The target is an LptE family protein from Bacteroidota.

Target sequence: MRKLLYTLVFAPLLFLSGCTGGYSFTGGDIGNAKTISVAIFPNYAEYVNPQLSQTFTEQLRQIFVQQTSLSMISSGGDLHFEGSIVGYSISAKAATTTETTSQNRLTISVNVIFTNNLDPDKSFEQVFSRFRDFPADQDFSSVEAALVEQINQELAENIFNRALVNW

Starting minibinder sequence: RRRERRRWRRLRRIKDELFEGFPSVGTEVVREMKRRGVPPDVESVAEIMIEVIERAAPEADPEEARKLEEFLRELEEIAAE

The two are predicted to dock like this:
Amino acid sequence: MRKLLYTLVFAPLLFLSGCTGGYSFTGGDIGNAKTISVAIFPNYAEYVNPQLSQTFTEQLRQIFVQQTSLSMISSGGDLHFEGSIVGYSISAKAATTTETTSQNRLTISVNVIFTNNLDPDKSFEQVFSRFRDFPADQDFSSVEAALVEQINQELAENIFNRALVNW
Amino acid sequence: RRRERRRWRRLRRIKDELFEGFPSVGTEVVREMKRRGVPPDVESVAEIMIEVIERAAPEADPEEARKLEEFLRELEEIAAE
Repeated sequence: MRKLLYTLVFAPLLFLSGCTGGYSFTGGDIGNAKTISVAIFPNYAEYVNPQLSQTFTEQLRQIFVQQTSLSMISSGGDLHFEGSIVGYSISAKAATTTETTSQNRLTISVNVIFTNNLDPDKSFEQVFSRFRDFPADQDFSSVEAALVEQINQELAENIFNRALVNW
Repeated sequence: RRRERRRWRRLRRIKDELFEGFPSVGTEVVREMKRRGVPPDVESVAEIMIEVIERAAPEADPEEARKLEEFLRELEEIAAE
């Protein structure tokens, strides 16, 4: 008699839990995640930009705060990002017939380890790379901050799309 | 139905290529889909992608604009099927 009563009490609770699912095709899917944590990404690239670890990590945190309802916590989030900056380099790019001035290319590469603690199959480890071209006759130190900001924005967007756009 | 499954496969391939090459377009597509509450069909998703690309292409450089227009043609074909 008491065992049957416990079964009847627990059955309605299971039904209530099962009714929280609705179809949502919003292009970005956090599922049932409520929290996110983004560890500091150390800069292991040979060229040292002393601000890069902080500015990249903050940009990555901001895209999730601005684009999702997730609450940022220091560690152990339902979604967790960690990794490192593994490349920061300038390479020459030859002039084309439509560009008479030679270009340089700043490339930033980040290794990202994404853990989805609620759906482990969506977890990944992947290197992301983005770049910006700038005129070779332009002083790099005068444009570095703007280029890095643009590249960090696109890296954060790539990472966001890879982690949450699963359709 | 095999036709609808093929249309989704093409759409996903276009999405992967577009979002990889044009991350800001990808983020805007996701934002618009969330804002509008898009139904889960090929036509609705393709239409939002078309609208976002059409807003982005005039401000892109000529090479990027050409790539975006190629995506537009493919998306329009998928939506018309």

All the structures and binding effects described here came from computation, not from measurement.

The first variant, S24A, underperformed the starting design in silico. In the binder's second helix, S24 had hydrogen-bonded to the target's E157 through both its backbone and its side chain. With alanine there, the model could not place the binder reliably. Losing the hydroxyl that paired with the acidic glutamate was a plausible cause, and serine stayed.

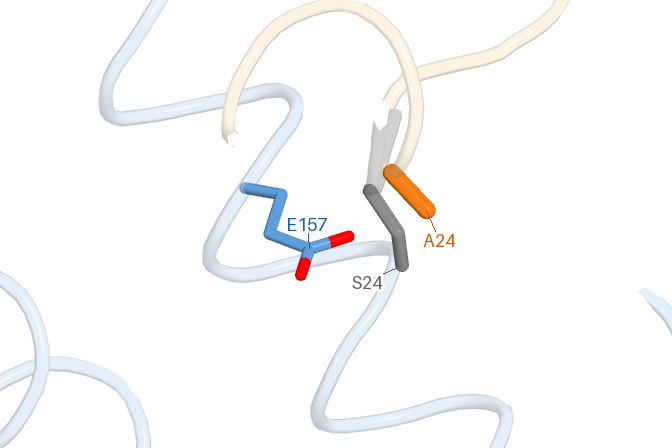
S24A beside the target's E157, with the old side chain in gray, the new one in orange and target residues in blue. The close-ups each come from a single predicted structure, whose polar contacts are dashed; the description keeps to bonds found in a majority of the models.

R12H, in the first helix, was strongly disfavored by the calculation. The arginine had lain against W167, the last residue of the target sequence, and the variant had no dependable bound position. Histidine is shorter and usually uncharged, so it may have lacked the reach to cover the tryptophan's broad ring.

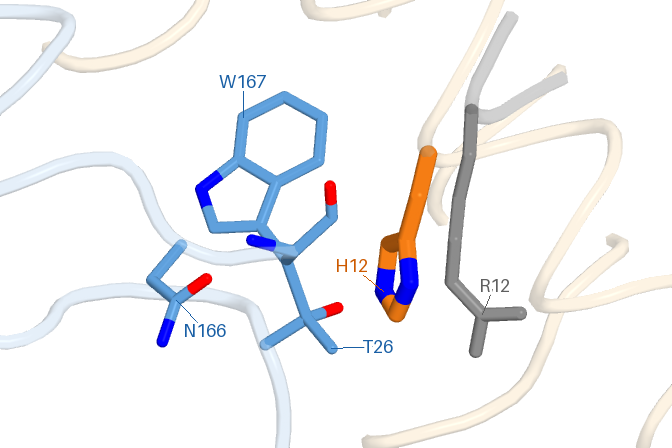
R12H, shown with the target's T26, N166 and W167.

With M33A, the binder was less likely to bind, by the model. This second-helix methionine had touched the target's T26 and W167, and trimming it to a methyl group left the docking uncertain. A long, flexible, nonpolar side chain can mold itself to an aromatic ring, and alanine probably left that space unfilled.

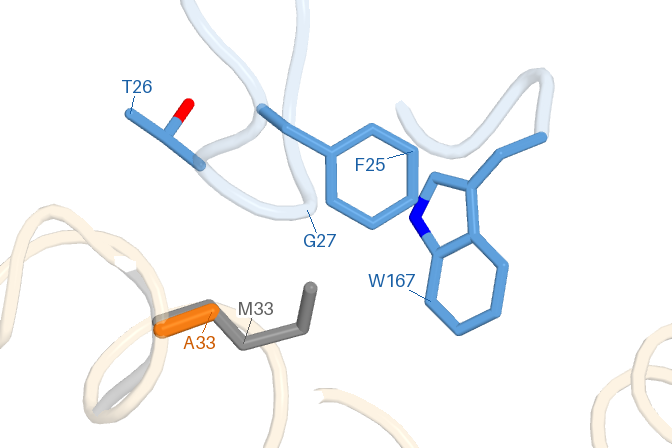
M33A laid onto the earlier design's pose, with the target's F25, T26, G27 and W167.

V45I made no real difference in silico. From the third helix, valine had rested against the target's F25 and W167, and isoleucine met the same aromatic pair. The extra carbon seemed to fit without adding anything useful, so the edit was not kept.

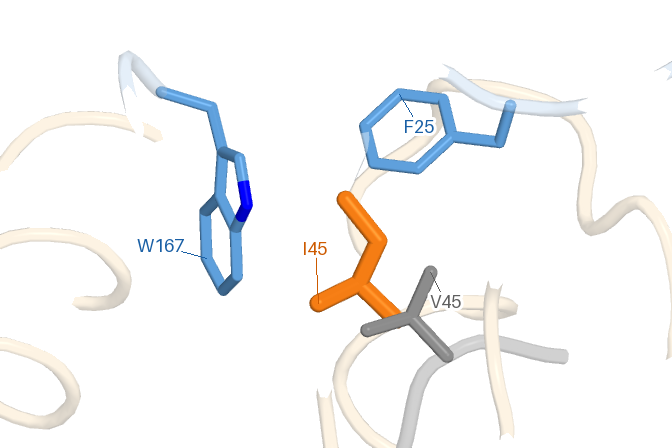
V45I next to the target's F25 and W167.

The calculation rated T27Y about level with the starting design. In the second helix, threonine had contacted only the target's E157. Tyrosine also reached I63, Q67 and F160, and made a hydrogen bond to Q67.

Elsewhere, the binder's R12 gained a hydrogen bond to the backbone of the target's W167, and its K15 gained one to N161. Binder F19 traded the target's V165 for E157, while binder P23 lost touch with E157. A wider footprint brought no net predicted benefit, and the edit was dropped.

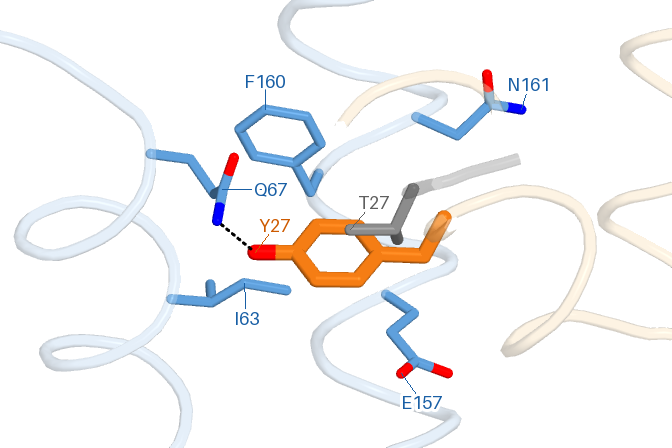
T27Y among the target's I63, Q67, E157, F160 and N161.

At the same position, T27V outperformed the starting design in silico. Valine kept the contact with the target's E157, added Q67 and F160, and formed a hydrogen bond from its backbone to N161. It has nearly the shape of threonine, with a methyl in place of the hydroxyl, which probably let it sit snugly beside the nonpolar face of F160. This variant became the working design.

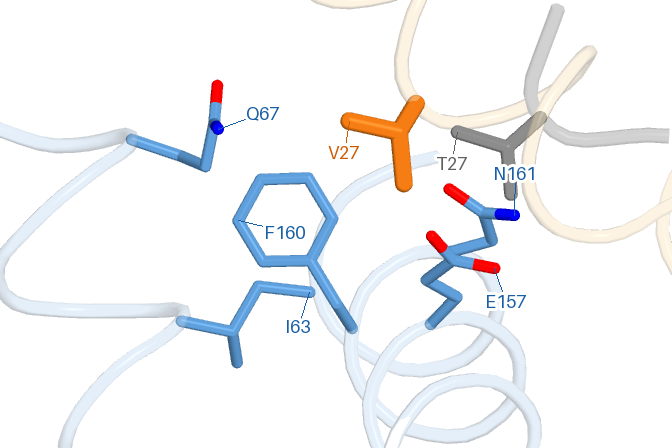
T27V with the target's I63, Q67, E157, F160 and N161.

P40T was disfavored by the calculation relative to the new working design. Neither residue at this loop position kept up a contact with the target, though the binder's P23 lost its contact with the target's E154. That distant change did not clearly explain the result, and proline was retained.

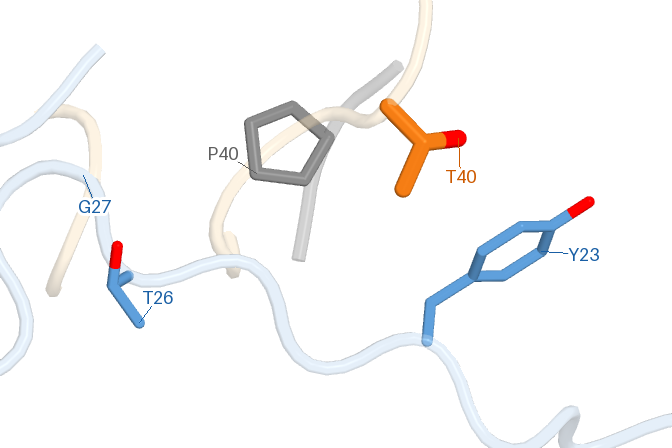
P40T, shown with the target's Y23, T26 and G27.

By the model, E20D was about as likely to bind as the working design. This first-helix position hydrogen-bonded to the target's R130 through its backbone, a bond that the shorter acid could make equally well. The binder's P23 slipped away from R130 at no evident cost. With nothing gained, glutamate stayed.

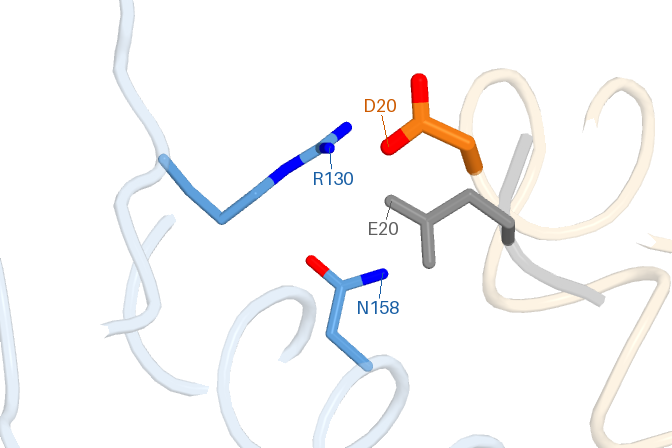
E20D near the target's R130 and N158.

G26Q underperformed badly in silico. The glycine, in the second helix, had only grazed the target's N161, yet replacing it left the model without a trustworthy complex. Glycine has just a hydrogen for a side chain, and its value here may have been in letting the helix lie close to the target.

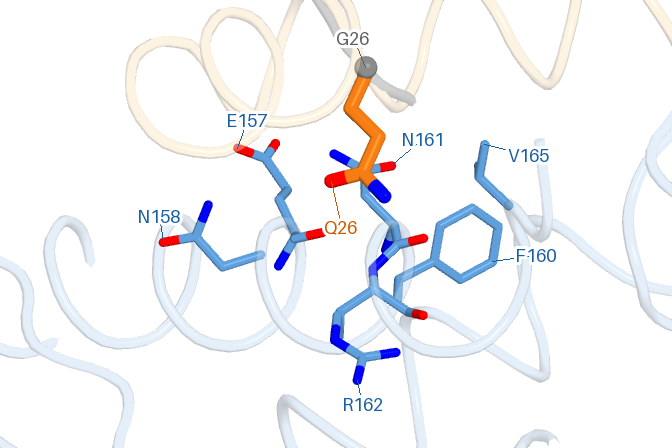
G26Q laid onto the earlier design's pose, with the target's E157, N158, F160, N161, R162 and V165.

The shorter amide of G26N was also heavily disfavored by the calculation. Once again, the glycine's faint contact with the target's N161 gave way to an unresolved binding position. Both amides could in principle have hydrogen-bonded to that asparagine, so the two results suggested a shortage of room. The working design kept its glycine.

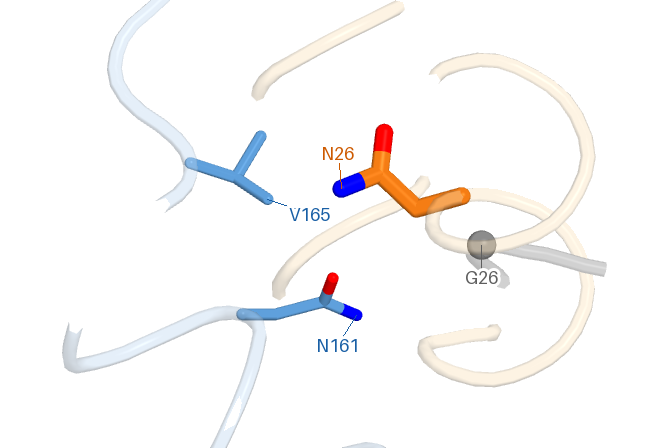
G26N beside the target's N161 and V165.

K15R made the binder far more likely to bind, by the model. In the first helix, lysine had lain against the target's V165 and W167 and hydrogen-bonded to the W167 backbone. Arginine kept both interactions with W167 but left V165, and the binder settled into a shifted position.

In that position, the binder's R31 met the target's Q67, and its K34 both touched L164 and hydrogen-bonded to that residue's backbone. Binder P23 lost contact with the target's R130. Arginine's flat guanidinium group suits aromatic rings and backbone oxygens, but much of the gain may have come from reseating the second helix. The working design now carried K15R+T27V.

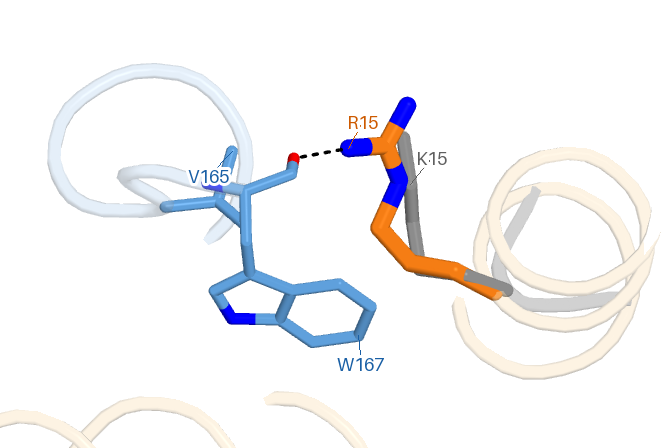
K15R with the target's V165 and W167, the old binder laid onto the new pose.

On this background, V45I underperformed the working design in silico. Both valine and isoleucine touched the target's W167, but the binder moved. Its L11 gained a contact with W167 and its P23 regained the target's R130, while its V29 and P40 lost W167 and its K34 lost the hydrogen bond to the L164 backbone. The extra carbon, harmless earlier, apparently fitted less well in the arrangement that came with R15. Valine was kept.

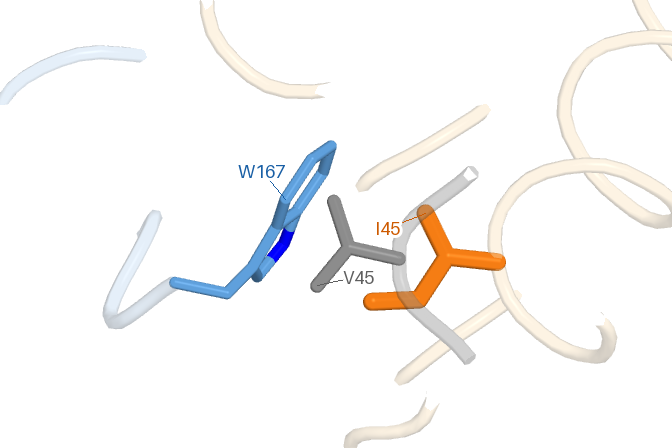
V45I against the target's W167.

P40T, also tried again, was neither favored nor disfavored by the calculation. The loop proline now touched the target's W167, and threonine gave up that contact. Meanwhile, the binder's V38 reached W167 and its R15 picked up the target's V165, which may have compensated. The edit had thus been costly when proline made no steady contact and neutral when it made one, so direct contact was a poor guide here. It was not carried forward.

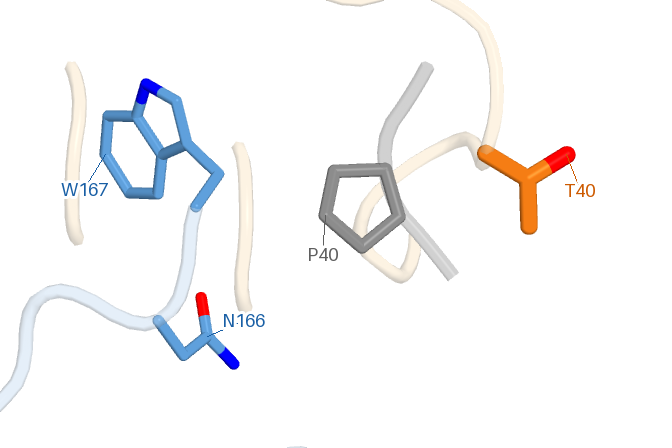
P40T near the target's N166 and W167.

The model judged P23Y much less likely to bind. In the second helix, proline had nestled against the target's E154 and E157, with its backbone hydrogen-bonded to N161. No convincing complex emerged with tyrosine. Its large ring may have crowded the target's helix, and the binder may also have missed the rigidity that proline gave its backbone.

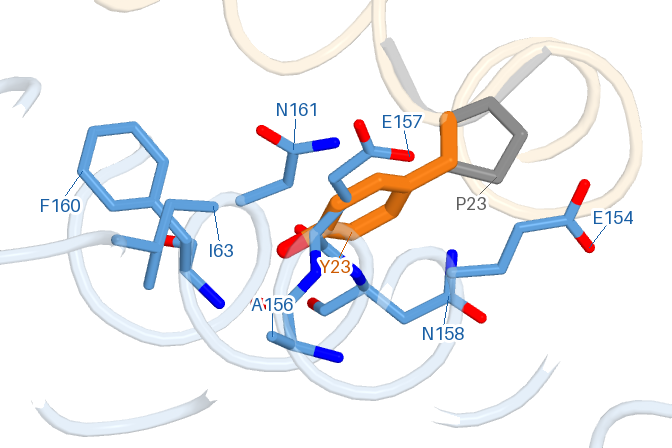
P23Y laid onto the earlier design's pose, with the target's I63, E154, A156, E157, N158, F160 and N161.

E69V, in the fourth helix, underperformed by a wide margin in silico. Neither glutamate nor valine had a lasting contact with the target, so the interface offered no explanation. Valine removes a charge and is less suited to helices, which could have affected the binder's own fold, but that remained a guess.

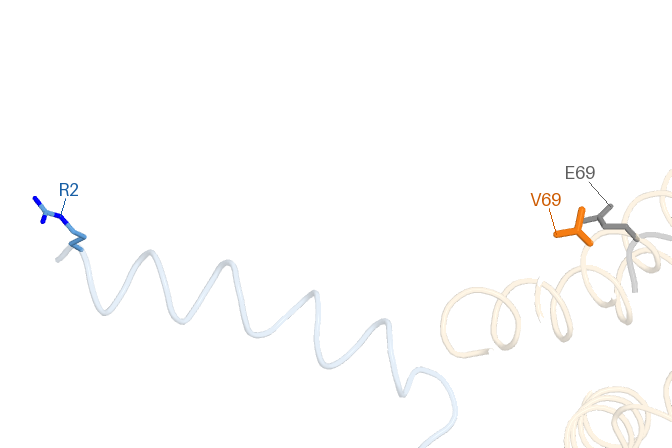
E69V, shown with the target's R2.

The calculation strongly disfavored V27L. Leucine still touched the target's E157 and F160 and reached I63, but it lost valine's contact with Q67 and the backbone hydrogen bond to N161. The binder shifted: its V30 came away from the target's F160 and L164, and its K34 lost the hydrogen bond to L164, although its P23 regained the target's R130.

Size alone was an unlikely explanation, since the larger tyrosine had been tolerated before K15R. Leucine branches one carbon farther from the backbone than valine, and that shape may have unseated the helix. Valine remained in place.

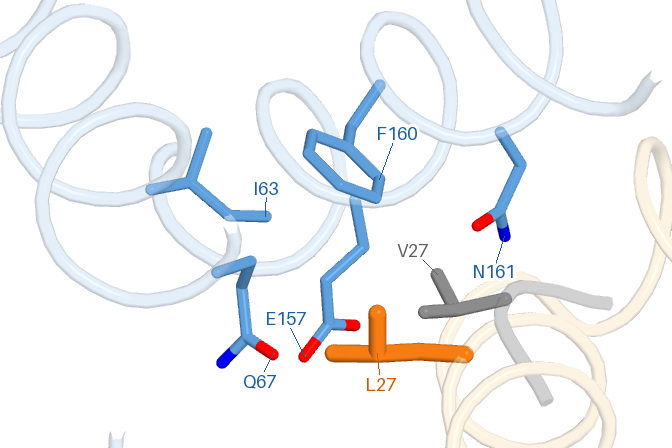
V27L among the target's I63, Q67, E157, F160 and N161.

D61S performed on a par with the working design in silico. This loop position made no persistent contact with the target as either aspartate or serine. The binder's placement changed, but removing the charge had no clear predicted effect on binding, and the edit was set aside.

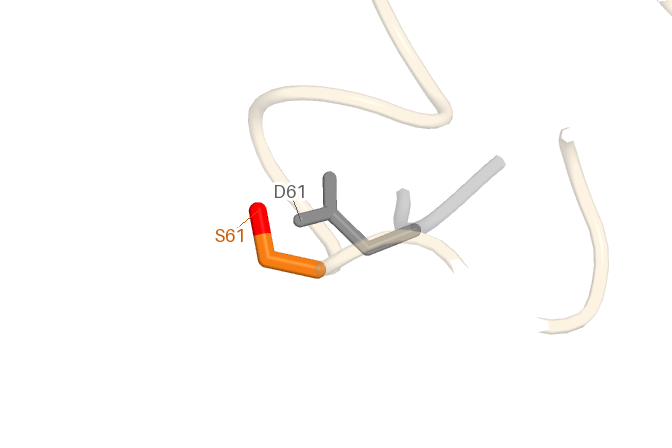
D61S, with no target residue close enough to be drawn.

E54I left the likelihood of binding essentially unchanged, by the model. Neither side chain at this third-helix position engaged the target consistently. Elsewhere, the binder's V30 and V38 gained contacts with the target's W167 as its P40 lost one, and its R15 touched the target's V165. This reshuffling around the tryptophan appeared to even out, so glutamate stayed.

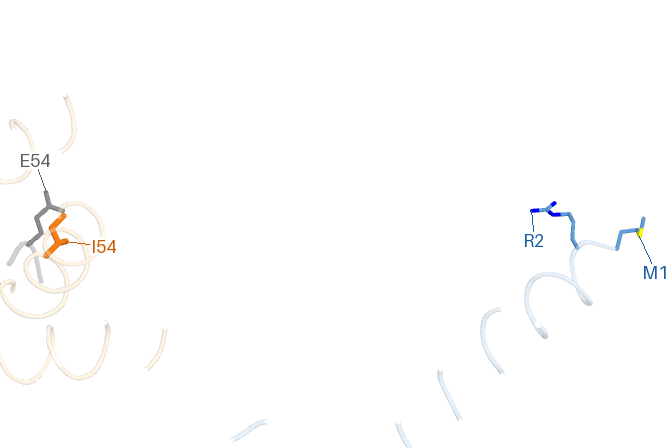
E54I, shown with the target's M1 and R2.

The best design overall was K15R+T27V, which far outperformed the starting design in silico and had a confidently predicted interface.

Final sequence: RRRERRRWRRLRRIRDELFEGFPSVGVEVVREMKRRGVPPDVESVAEIMIEVIERAAPEADPEEARKLEEFLRELEEIAAE

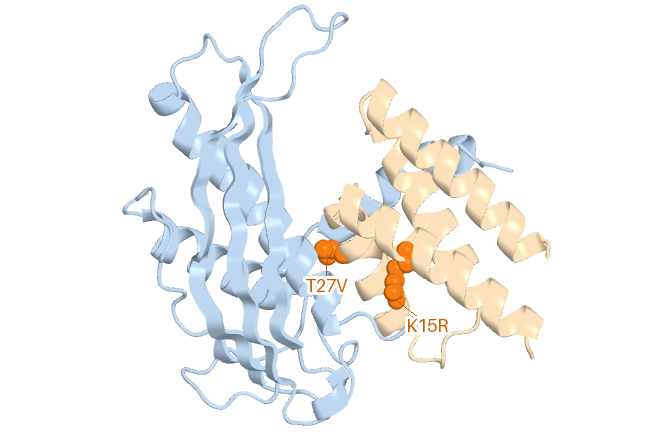
The whole final complex, with the target in pale blue, the binder in pale orange and the side chains that differ from the start as orange spheres.

Taken together, the predictions favored a binder that surrounded the target's W167. Binder residues W8, R12, R15, F19, V29, M33, P40 and V45 all touched it, supplying aromatic rings, nonpolar side chains and long, positively charged ones. Arginine was preferred to histidine at position 12 and to lysine at 15, where it also hydrogen-bonded to the W167 backbone. Methionine did better than alanine at 33, and isoleucine at 45 was at best a match for valine.

Along the target's helix from E154 to L164, the calculation favored a close fit of compact residues: proline at binder position 23, serine at 24, glycine at 26 and valine at 27, the last against the target's Q67, E157 and F160. The binder's V30 added nonpolar contact with the target's F160, N161, L164 and V165. Polar links completed the interface, running from the backbone of binder F19 to the target's N158, from E20 to R130 (including a salt bridge), from R31 to Q67, and from K34 to the L164 backbone. F19, V30, R31 and K34 were never edited, so their importance was inferred from contacts alone.

The predictions weighed most heavily against histidine at binder position 12, tyrosine at 23, either amide at 26, leucine at 27 and, for reasons the contacts did not reveal, valine at 69. Simply reaching more of the target was not enough. The model favored small changes in side-chain chemistry that appeared to seat the second helix closely while keeping W167 enclosed.